The target was a DUF3077 domain-containing protein from an unclassified Pseudomonas.

Target sequence: MNNDLPMKSTSSNIFNVRPGLSPEDALTNASELLASAVSMGYHGAFELVGAQRDKALGILQLVEMAQMLVDQTLEKQFPAA

Starting antibody Fv, with heavy (HC) and light (LC) chains each numbered sequentially: VH: QVQLVQSGAEVKKPGSSVKVSCKASGGTFLYHQISWVRQAPGQGLEWMGWIFPFDSLTNYAQKFQGRVIITADESSNTAYMELNSLKSEDTAVYYCAKRNYADEDGDEYQPRNALDIWGQGTMVTVSS VL: DIVLTQTPLSLPVSLGDQASISCRSSQSYVRNNGETYFHWYLQKPGQSPKLLIYKVSNRASGVPDRFSGSGSGTDFTLKISRVEAEDLGVYFCSQLGPLFQTTFGAGTKLELK

Backbone model:
């Protein structure tokens, strides 16, 4: 049961702010979207076999690498204190 | 079962280049990450870089950036590693390895992502 | 930028001994899915490396249950409960970094006294 006050969804409000999308917020949201895509993709790949599974898994590795590039950029440009 | 078969030993002069091949047999590596790892005599393993053969996307270890070129040929199911400006310190066995991501017994949310299929190695000797 | 420090670099044993190999990572790296891609490889003389333990504690196919891996954060351990002759060789720890780079430890040579 989902009783969380969806505050939020956290970063969704940044799309309403002008001139305002901070690079840090954009990258954080991108990382979260990419993580969701990876999770969904693994679920779907469960039902594939052979070359079709290999293809799906290759796609997921590329998506995960994109997420890691985003995360590395966040760490380098906006390091946590 | 997939096997990675590498080209034969090479003897090279300093300043030259070497290109080692890695052919997959018994299956395809098109959608799998292929890594190159070398081992100098009596030394440990040193990762050089990876390629995704599908679109030839590469990533190189900083030590080799500018000297290594990793490529793949989809039609021949073969990856290549070229190392330029060879020095005596480049004398090593060069391995290709396939990163396999899935657990055979398959929790869909727990990929393996280890180098679990290795070629036999290619000895490259750099000497005058 | 991950550096893996293995200890010891040489581990002399008698057959039947317990053996323990440590690997310390310079930084913890846990993926968004909660996984740590930290692995152990065994290289026997004259052979290519073979995967032994994947994701900290999972034995690869065909690996006897006398091998166990453990650890979290930056500290990882491989244990062999009773060393057999076929276990001799060099053990490497390995960690997958943010861009799927692979880092290896320097290796631990398991050898007879």
């Amino acid at each position: 049961m989902n009783n969380d006050l969806p505050m939020k969804s956290t970063s969704s409000n940044i799309f309403n702010v002008r001139p305002g999308l901070s690079p840090e917020d954009a990258l954080t949201n991108a990382s979260e979207l990419l993580a969701s895509a990876v999770s969904m993709g693994y679920h779907g790949a469960f039902e594939l076999v052979g070359a079709q599974r290999d293809k799906a898994l290759g796609i997921l590795q590329l998506v995960e690498m994109a997420q890691m590039l985003v995360d590395q950029t966040l760490e380098k440009q906006f390091p946590a204190a | 079962q997939v096997q990675l078969v590498q080209s034969g030993a090479e003897v090279k002069k300093p300043g030259s280049s070497v290109k080692v091949s890695c052919k997959a047999s018994g299956g395809t590596f098109l959608y799998h990450q292929i890594s190159w790892v070398r081992q100098a005599p009596g030394q440990g393993l040193e990762w050089m870089g990876w390629i995704f053969p599908f679109d030839s996307l590469t990533n190189y270890a900083q030590k080799f950036q500018g000297r290594v070129i990793i490529t793949a040929d989809e039609s021949s199911n073969t990856a290549y590693m070229e190392l330029n400006s060879l020095k005596s310190e480049d004398t090593a066995v060069y391995y290709c390895a396939k990163r396999n991501y899935a657990d055979e017994d398959g929790d869909e949310y727990q990929p393996r992502n280890a180098l679990d299929i290795w070629g036999q190695g290619t000895m490259v000797t750099v000497s005058s | 930028d991950i550096v893996l420090t293995q200890t010891p670099l040489s581990l002399p044993v008698s057959l039947g001994d317990q053996a323990s190999i440590s690997c310390r990572s310079s930084q913890s790296y846990v993926r968004n899915n909660g996984e740590t891609y930290f692995h152990w490889y065994l290289q026997k003389p004259g052979q290519s490396p073979k995967l032994l333990i994947y994701k900290v504690s999972n034995r690869a196919s065909g690996v006897p249950d006398r091998f166990s891996g453990s650890g979290s954060g930056t500290d990882f351990t491989l244990k062999i409960s009773r060393v057999e002759a076929e276990d001799l060789g060099v053990y490497f720890c390995s960690q997958l970094g943010p861009l799927f780079q692979t880092t290896f430890g320097a290796g631990t040579k398991l050898e007879l006294k």

All structures, and all verdicts on whether binding rose, fell or held steady, came from computation rather than measurement.

Following HC tyrosine 31 to glutamine and HC tryptophan 50 to methionine in trial 1, the binder was predicted to bind more weakly. Tyr31 (CDR-H1) had rested against target Asp54 and Lys55, and Trp50 (CDR-H2) against target Met65. The variant could not be placed reliably. Losing two broad aromatic surfaces probably hurt, but their shares were inseparable, and both mutations were dropped.

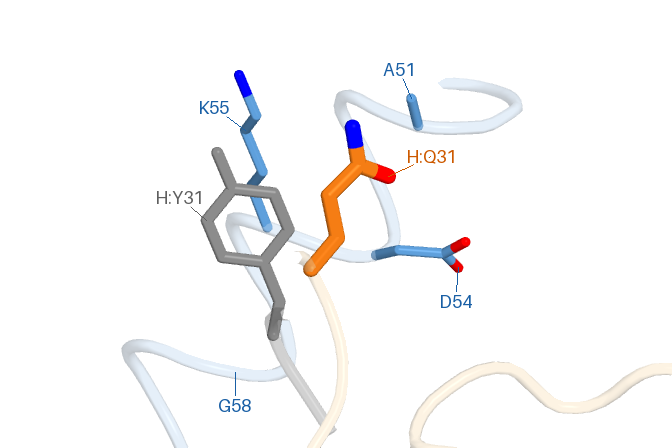
HC tyrosine 31 to glutamine near target Asp54 and Lys55, with the old side chain gray, the new one orange and target residues blue. Throughout, dashed lines are the polar contacts of just the one model drawn; a bond that most other predictions lack is treated as absent in the text.

Against the parent sequence, HC histidine 32 to asparagine in trial 2 left predicted binding essentially unchanged. This CDR-H1 histidine had hydrogen-bonded to target Asp54, which asparagine only grazed. HC Thr28 took up a hydrogen bond to Asp54 and LC Asn32 gained one to target Asp71, perhaps compensating. His32 stayed.

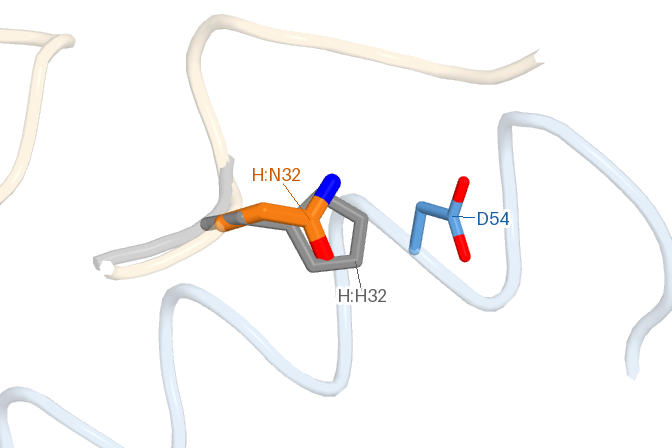
HC histidine 32 to asparagine beside target Asp54.

Trial 3 combined HC tyrosine 31 to glutamine with HC glutamate 108 to asparagine, and the computed call was worse. Glu108 (CDR-H3) had hydrogen-bonded to target His43. Again no dependable binding geometry emerged, and the pair was discarded. The mutation shared with trial 1 cast suspicion on the loss of Tyr31, without isolating it.

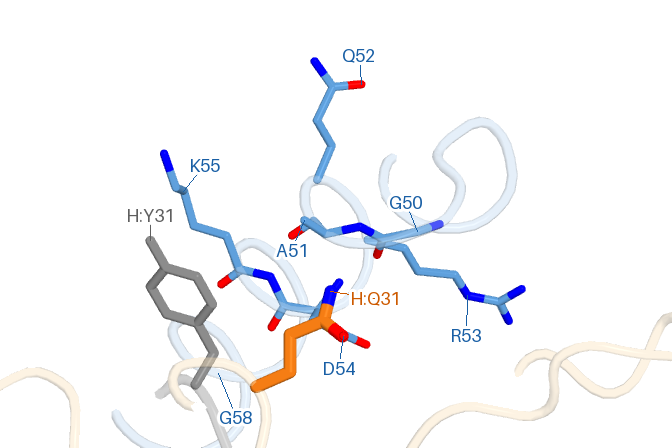
HC tyrosine 31 to glutamine, laid onto the earlier design's pose, near target Ala51, Asp54 and Lys55.

In trial 4, HC glycine 106 to tyrosine with HC glutamate 108 to aspartate seemed inconsequential for modelled binding. Within CDR-H3, the tyrosine lay against target Phe46 and Arg53 and hydrogen-bonded to the backbone of Phe46, which glycine had hardly reached. The shorter Asp108 lost target His43. Gain and loss may have cancelled, and neither mutation was kept.

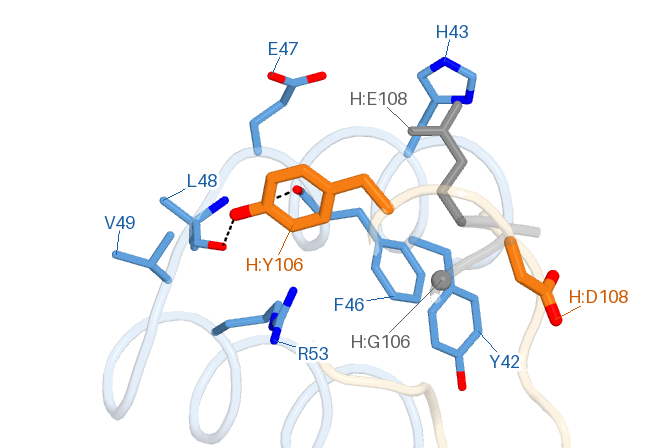
HC glycine 106 to tyrosine and glutamate 108 to aspartate near target His43, Phe46 and Arg53.

After HC asparagine 113 to glycine and LC leucine 99 to aspartate in trial 5, binding was predicted to be weaker. Asn113 (CDR-H3) had only brushed target Gln61 and Glu64, while Leu99 (CDR-L3) had packed against target Leu69. The variant's position on the target was uncertain. A charge facing leucine could have been costly, as could a loop loosened by glycine. Both were set aside.

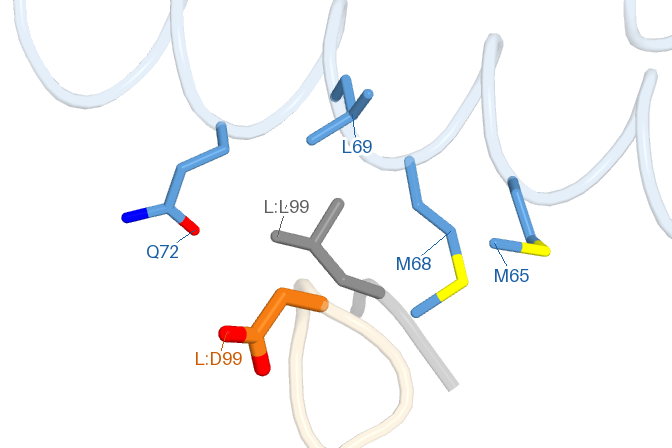
LC leucine 99 to aspartate near target Met65, Met68 and Leu69.

Trial 6, HC tyrosine 109 to threonine with HC proline 111 to isoleucine, was predicted to leave the binder about as good as the parent sequence. In CDR-H3, threonine gave up the ring's packing on target Tyr42 and His43, while isoleucine kept proline's contact with Tyr42 and added Phe46, possibly making up the difference. The binder also shifted, moving HC Phe52 from target Gln61 and Met65 toward Gly58. The pair was not adopted.

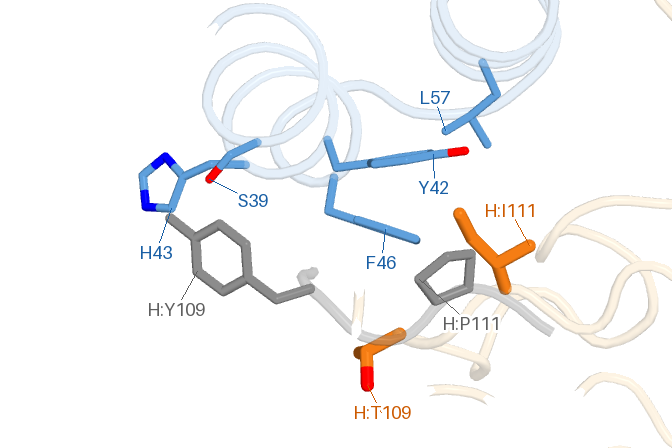
HC tyrosine 109 to threonine and proline 111 to isoleucine near target Tyr42, His43 and Phe46.

For HC aspartate 55 to valine plus LC proline 98 to leucine, in trial 7, the computed call was better. Asp55 (CDR-H2) had lacked a steady partner, whereas valine packed against target Leu62. Leu98 (CDR-L3) settled onto target Met68, which proline had merely skimmed. HC Phe54 also gained target Gly58 and Leu62, and LC Leu99 gained Met65. Fuller coverage of this nonpolar helical face plausibly explained the gain, though neither mutation was tested alone. Both entered the parent sequence.

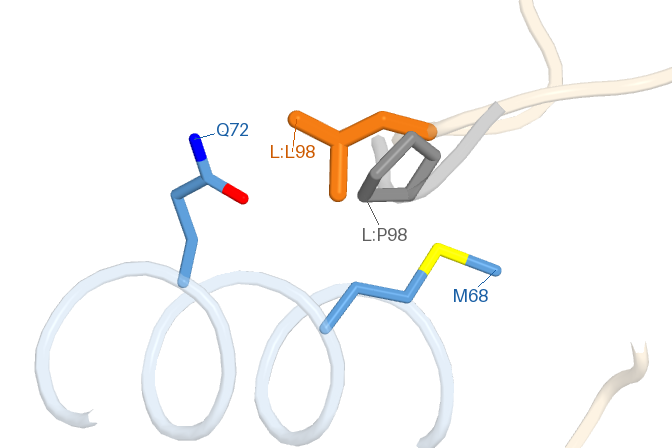
LC proline 98 to leucine near target Met68 and Gln72.

Placed in the updated parent sequence, HC glutamine 110 to histidine in trial 8 appeared to make no difference to predicted binding. Either side chain at this CDR-H3 position made only glancing contact with target Phe46, so little seemed at stake. Gln110 remained.

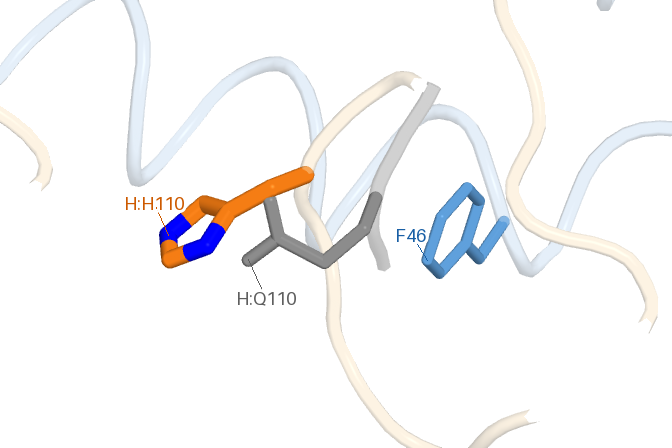
HC glutamine 110 to histidine beside target Phe46.

Following HC glutamate 104 to arginine and LC asparagine 32 to arginine in trial 9, the binder was predicted to bind more strongly. In CDR-L1, asparagine had touched target Gln67. The longer, positive Arg32 formed salt bridges with target Glu32 and Asp71, hydrogen-bonded to Ser31 and lay against Ala35. In CDR-H3, Glu104 had had no stable contact, and its replacement sat near the like-charged target Arg53. HC Tyr101 meanwhile gained packing on target Tyr42 and a hydrogen bond to Glu64. Both mutations were carried forward, with the credit unassigned.

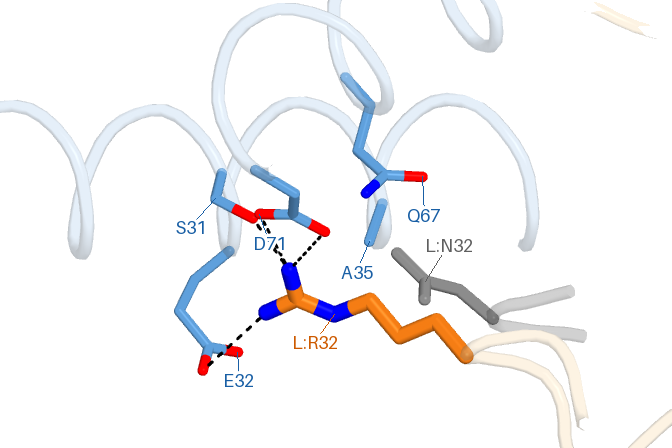
LC asparagine 32 to arginine near target Ser31, Glu32, Ala35 and Asp71.

Against that parent sequence, HC tyrosine 101 to arginine in trial 10 gave a poorer predicted binder. The CDR-H3 tyrosine had packed among target Tyr42, Leu57, Leu60 and Gln61, hydrogen-bonding to Tyr42 and Glu64. Arginine kept Leu57 and Gln61 and formed a salt bridge with Asp54 but lost the rest, and HC Arg99 lost its hydrogen bond to target Gln61. This largely nonpolar patch apparently suited a hydrophobic side chain better than a charge, so Tyr101 stayed.

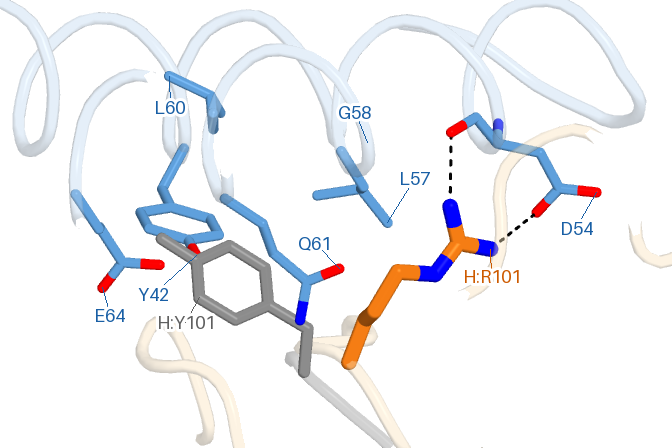
HC tyrosine 101 to arginine among target Tyr42, Asp54, Leu57, Gln61 and Glu64.

Trial 11 paired HC tyrosine 31 to aspartate with HC aspartate 103 to phenylalanine, and the computed call was far worse. Asp103 (CDR-H3) had been only marginally in touch with target Phe46. With no trustworthy model of the complex, the cause was uncertain, but position 31 had lost its ring and acquired a charge that target Asp54 could repel. Neither mutation was retained.

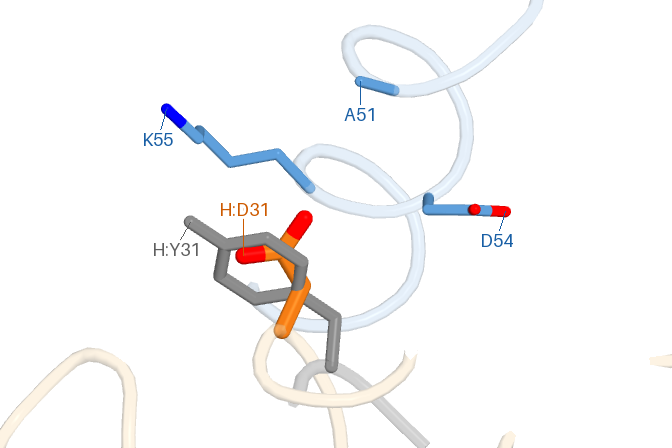
HC tyrosine 31 to aspartate near target Ala51, Asp54 and Lys55.

HC tyrosine 31 to arginine, alone in trial 12, seemed strongly unfavorable to modelled binding. Arginine lay against target Ala51 and Asp54 but lost Lys55 and formed no salt bridge. HC Tyr101 also lost its packing on target Tyr42 and its bond to Glu64. Since neutral, negative and positive replacements had all accompanied declines, the aromatic ring itself probably mattered. Tyr31 was preserved.

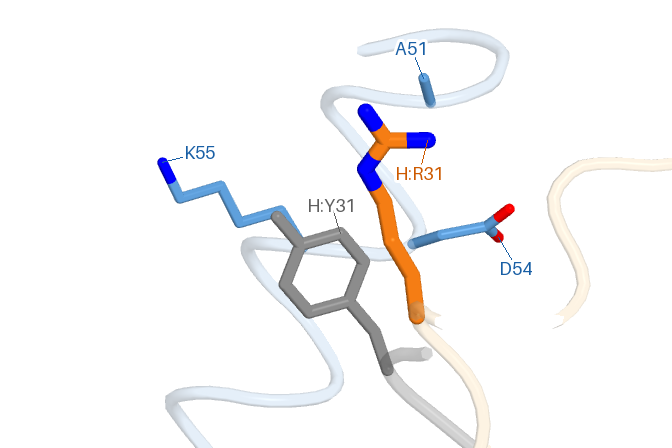
HC tyrosine 31 to arginine near target Ala51, Asp54 and Lys55.

With HC phenylalanine 52 to histidine and HC phenylalanine 54 to tyrosine in trial 13, the binder was expected to bind more weakly. In CDR-H2, His52 kept target Gln61 and Leu62 and hydrogen-bonded to the Gly58 backbone, but lost Met65. Tyr54 left Gly58 and Leu62 and scarcely reached Ile59. More polar rings apparently fitted this greasy surface less well, despite new hydrogen bonds from CDR-H1. Both phenylalanines stayed.

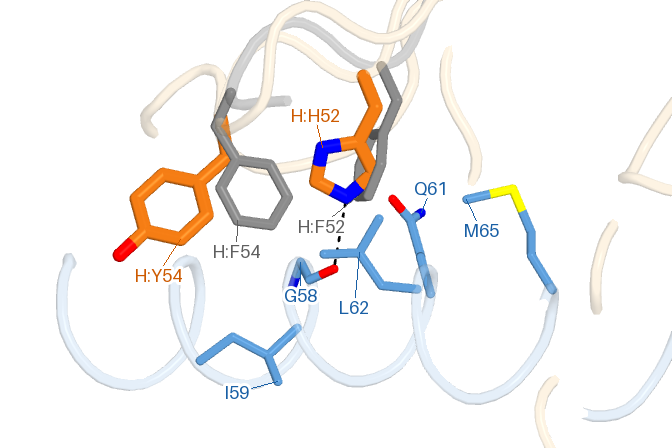
HC phenylalanine 52 to histidine and phenylalanine 54 to tyrosine near target Gly58, Ile59, Leu62 and Met65.

Relative to the parent sequence, LC arginine 32 to alanine in trial 14 left predicted binding about the same. Alanine gave up the salt bridges to target Glu32 and Asp71 and the hydrogen bond to Ser31, only grazing Gln67 and Asp71. Exposed salt bridges often add little because water competes for the charges. The gain in trial 9 may therefore have owed more to the change at HC position 104, although its contacts did not explain why. Arg32 was left in place.

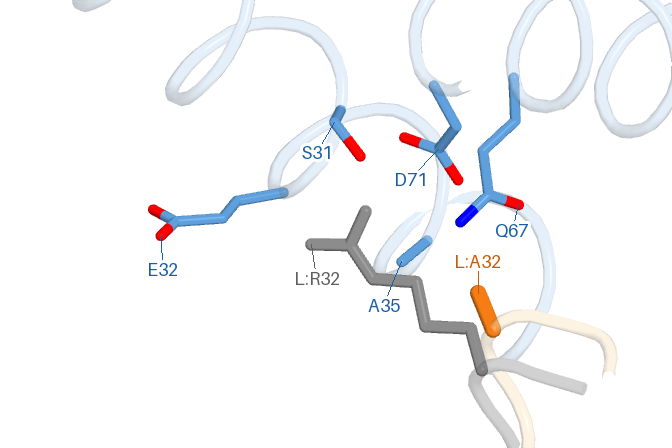
LC arginine 32 to alanine near target Ser31, Glu32, Gln67 and Asp71.

For trial 15, HC tyrosine 31 to aspartate with HC tyrosine 101 to isoleucine, the computed call was far worse. Asp31 still touched target Asp54 and Lys55, but put negative charge next to Asp54. Ile101 kept target Tyr42, Leu57 and Gln61 while losing Leu60 and the tyrosine's hydrogen bonds. Earlier trials made position 31 the likelier cause, and the pair was rejected.

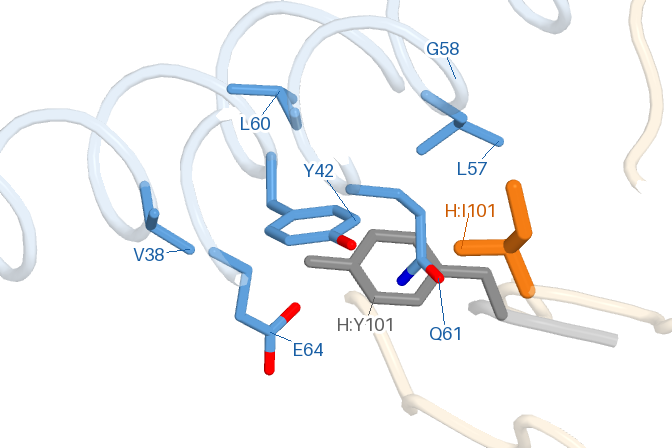
HC tyrosine 101 to isoleucine among target Tyr42, Leu57, Leu60, Gln61 and Glu64.

In trial 16, LC leucine 99 to phenylalanine appeared neutral for predicted binding. Leucine had packed against target Met65, Met68 and Leu69, and the ring kept the latter two. Either hydrophobic side chain seemed adequate here, and Leu99 remained.

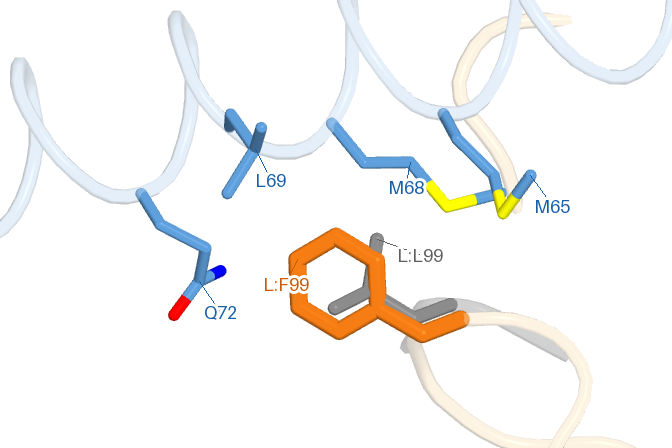
LC leucine 99 to phenylalanine near target Met65, Met68 and Leu69.

Following HC glutamine 33 to phenylalanine in trial 17, the binder was predicted to bind more strongly. The CDR-H1 glutamine had hardly met target Gln61, whereas the ring packed against both Gln61 and Met65. HC Phe52 ceded those two contacts, and HC Phe54 traded target Gly58 for Lys55. The new ring probably filled underused space over the helix, and it joined the parent sequence.

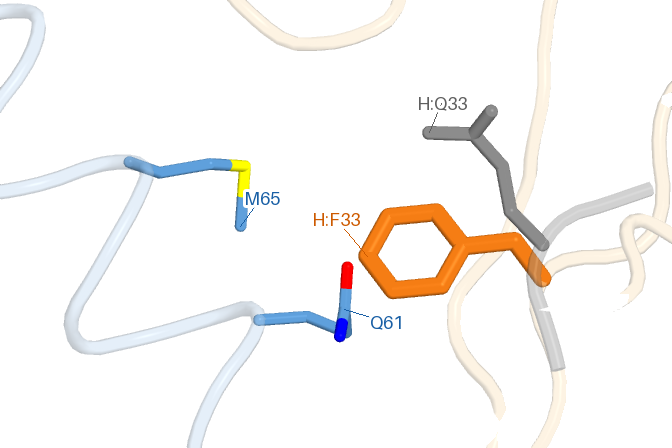
HC glutamine 33 to phenylalanine beside target Gln61 and Met65.

Against this parent sequence, HC tyrosine 101 to isoleucine with HC tyrosine 109 to tryptophan in trial 18 made no appreciable predicted difference. Ile101 held target Leu57 and Gln61 and exchanged Gly58 for Tyr42. Trp109 kept target Phe46 and exchanged Tyr42 for Arg53. Preserved hydrophobic packing seemed sufficient, which further implicated Asp31 in trial 15. Neither mutation was taken up.

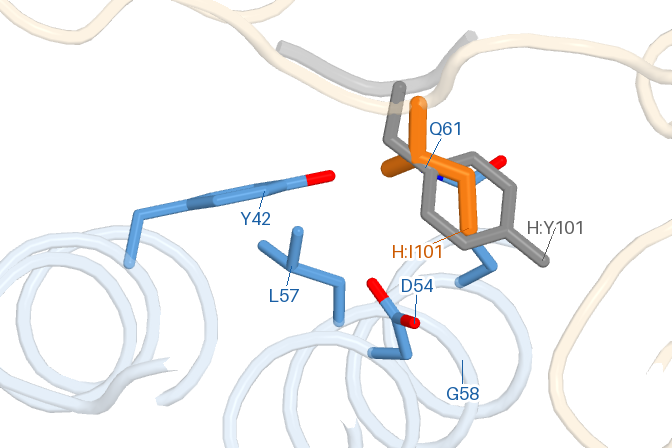
HC tyrosine 101 to isoleucine near target Tyr42, Leu57, Gly58 and Gln61.

The best design came from trial 17 and carried HC Phe33, Val55 and Arg104 with LC Arg32 and Leu98. It was predicted to bind far better than the starting antibody, with moderate confidence in the modelled interface.

Final sequence: VH: QVQLVQSGAEVKKPGSSVKVSCKASGGTFLYHFISWVRQAPGQGLEWMGWIFPFVSLTNYAQKFQGRVIITADESSNTAYMELNSLKSEDTAVYYCAKRNYADRDGDEYQPRNALDIWGQGTMVTVSS VL: DIVLTQTPLSLPVSLGDQASISCRSSQSYVRRNGETYFHWYLQKPGQSPKLLIYKVSNRASGVPDRFSGSGSGTDFTLKISRVEAEDLGVYFCSQLGLLFQTTFGAGTKLELK

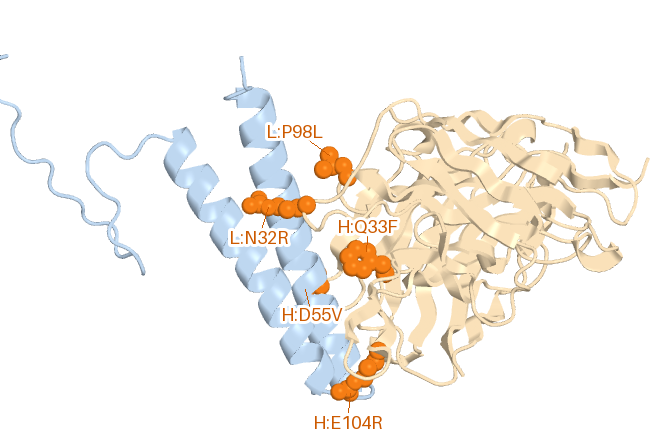
The whole final complex, with the target pale blue, the binder pale orange and side chains that differ from the start as orange spheres.

Overall, the predictions favored hydrophobic coverage of the target helix running from Asp54 to Leu69. At one end, they favored tyrosine at HC 31 against target Asp54 and Lys55. In the middle, they favored phenylalanine at HC 33 over target Gln61 and Met65, flanked by nonpolar side chains at HC 52, 54 and 55 and by Trp50, with tyrosine or perhaps isoleucine at HC 101 over target Leu57. At the other end, they favored LC Leu98 and leucine or phenylalanine at LC 99 against target Met68 and Leu69, alongside LC Phe100.

Polar contacts were less dependable guides. Those of HC His32 and LC Arg32 could be lost without predicted cost, and CDR-H3 tolerated several changes near target Phe46. The predictions argued against polar or charged replacements for HC Tyr31 and against arginine at HC 101. On the evidence of paired mutations only, they also disfavored more polar rings at HC 52 and 54 and aspartate at LC 99.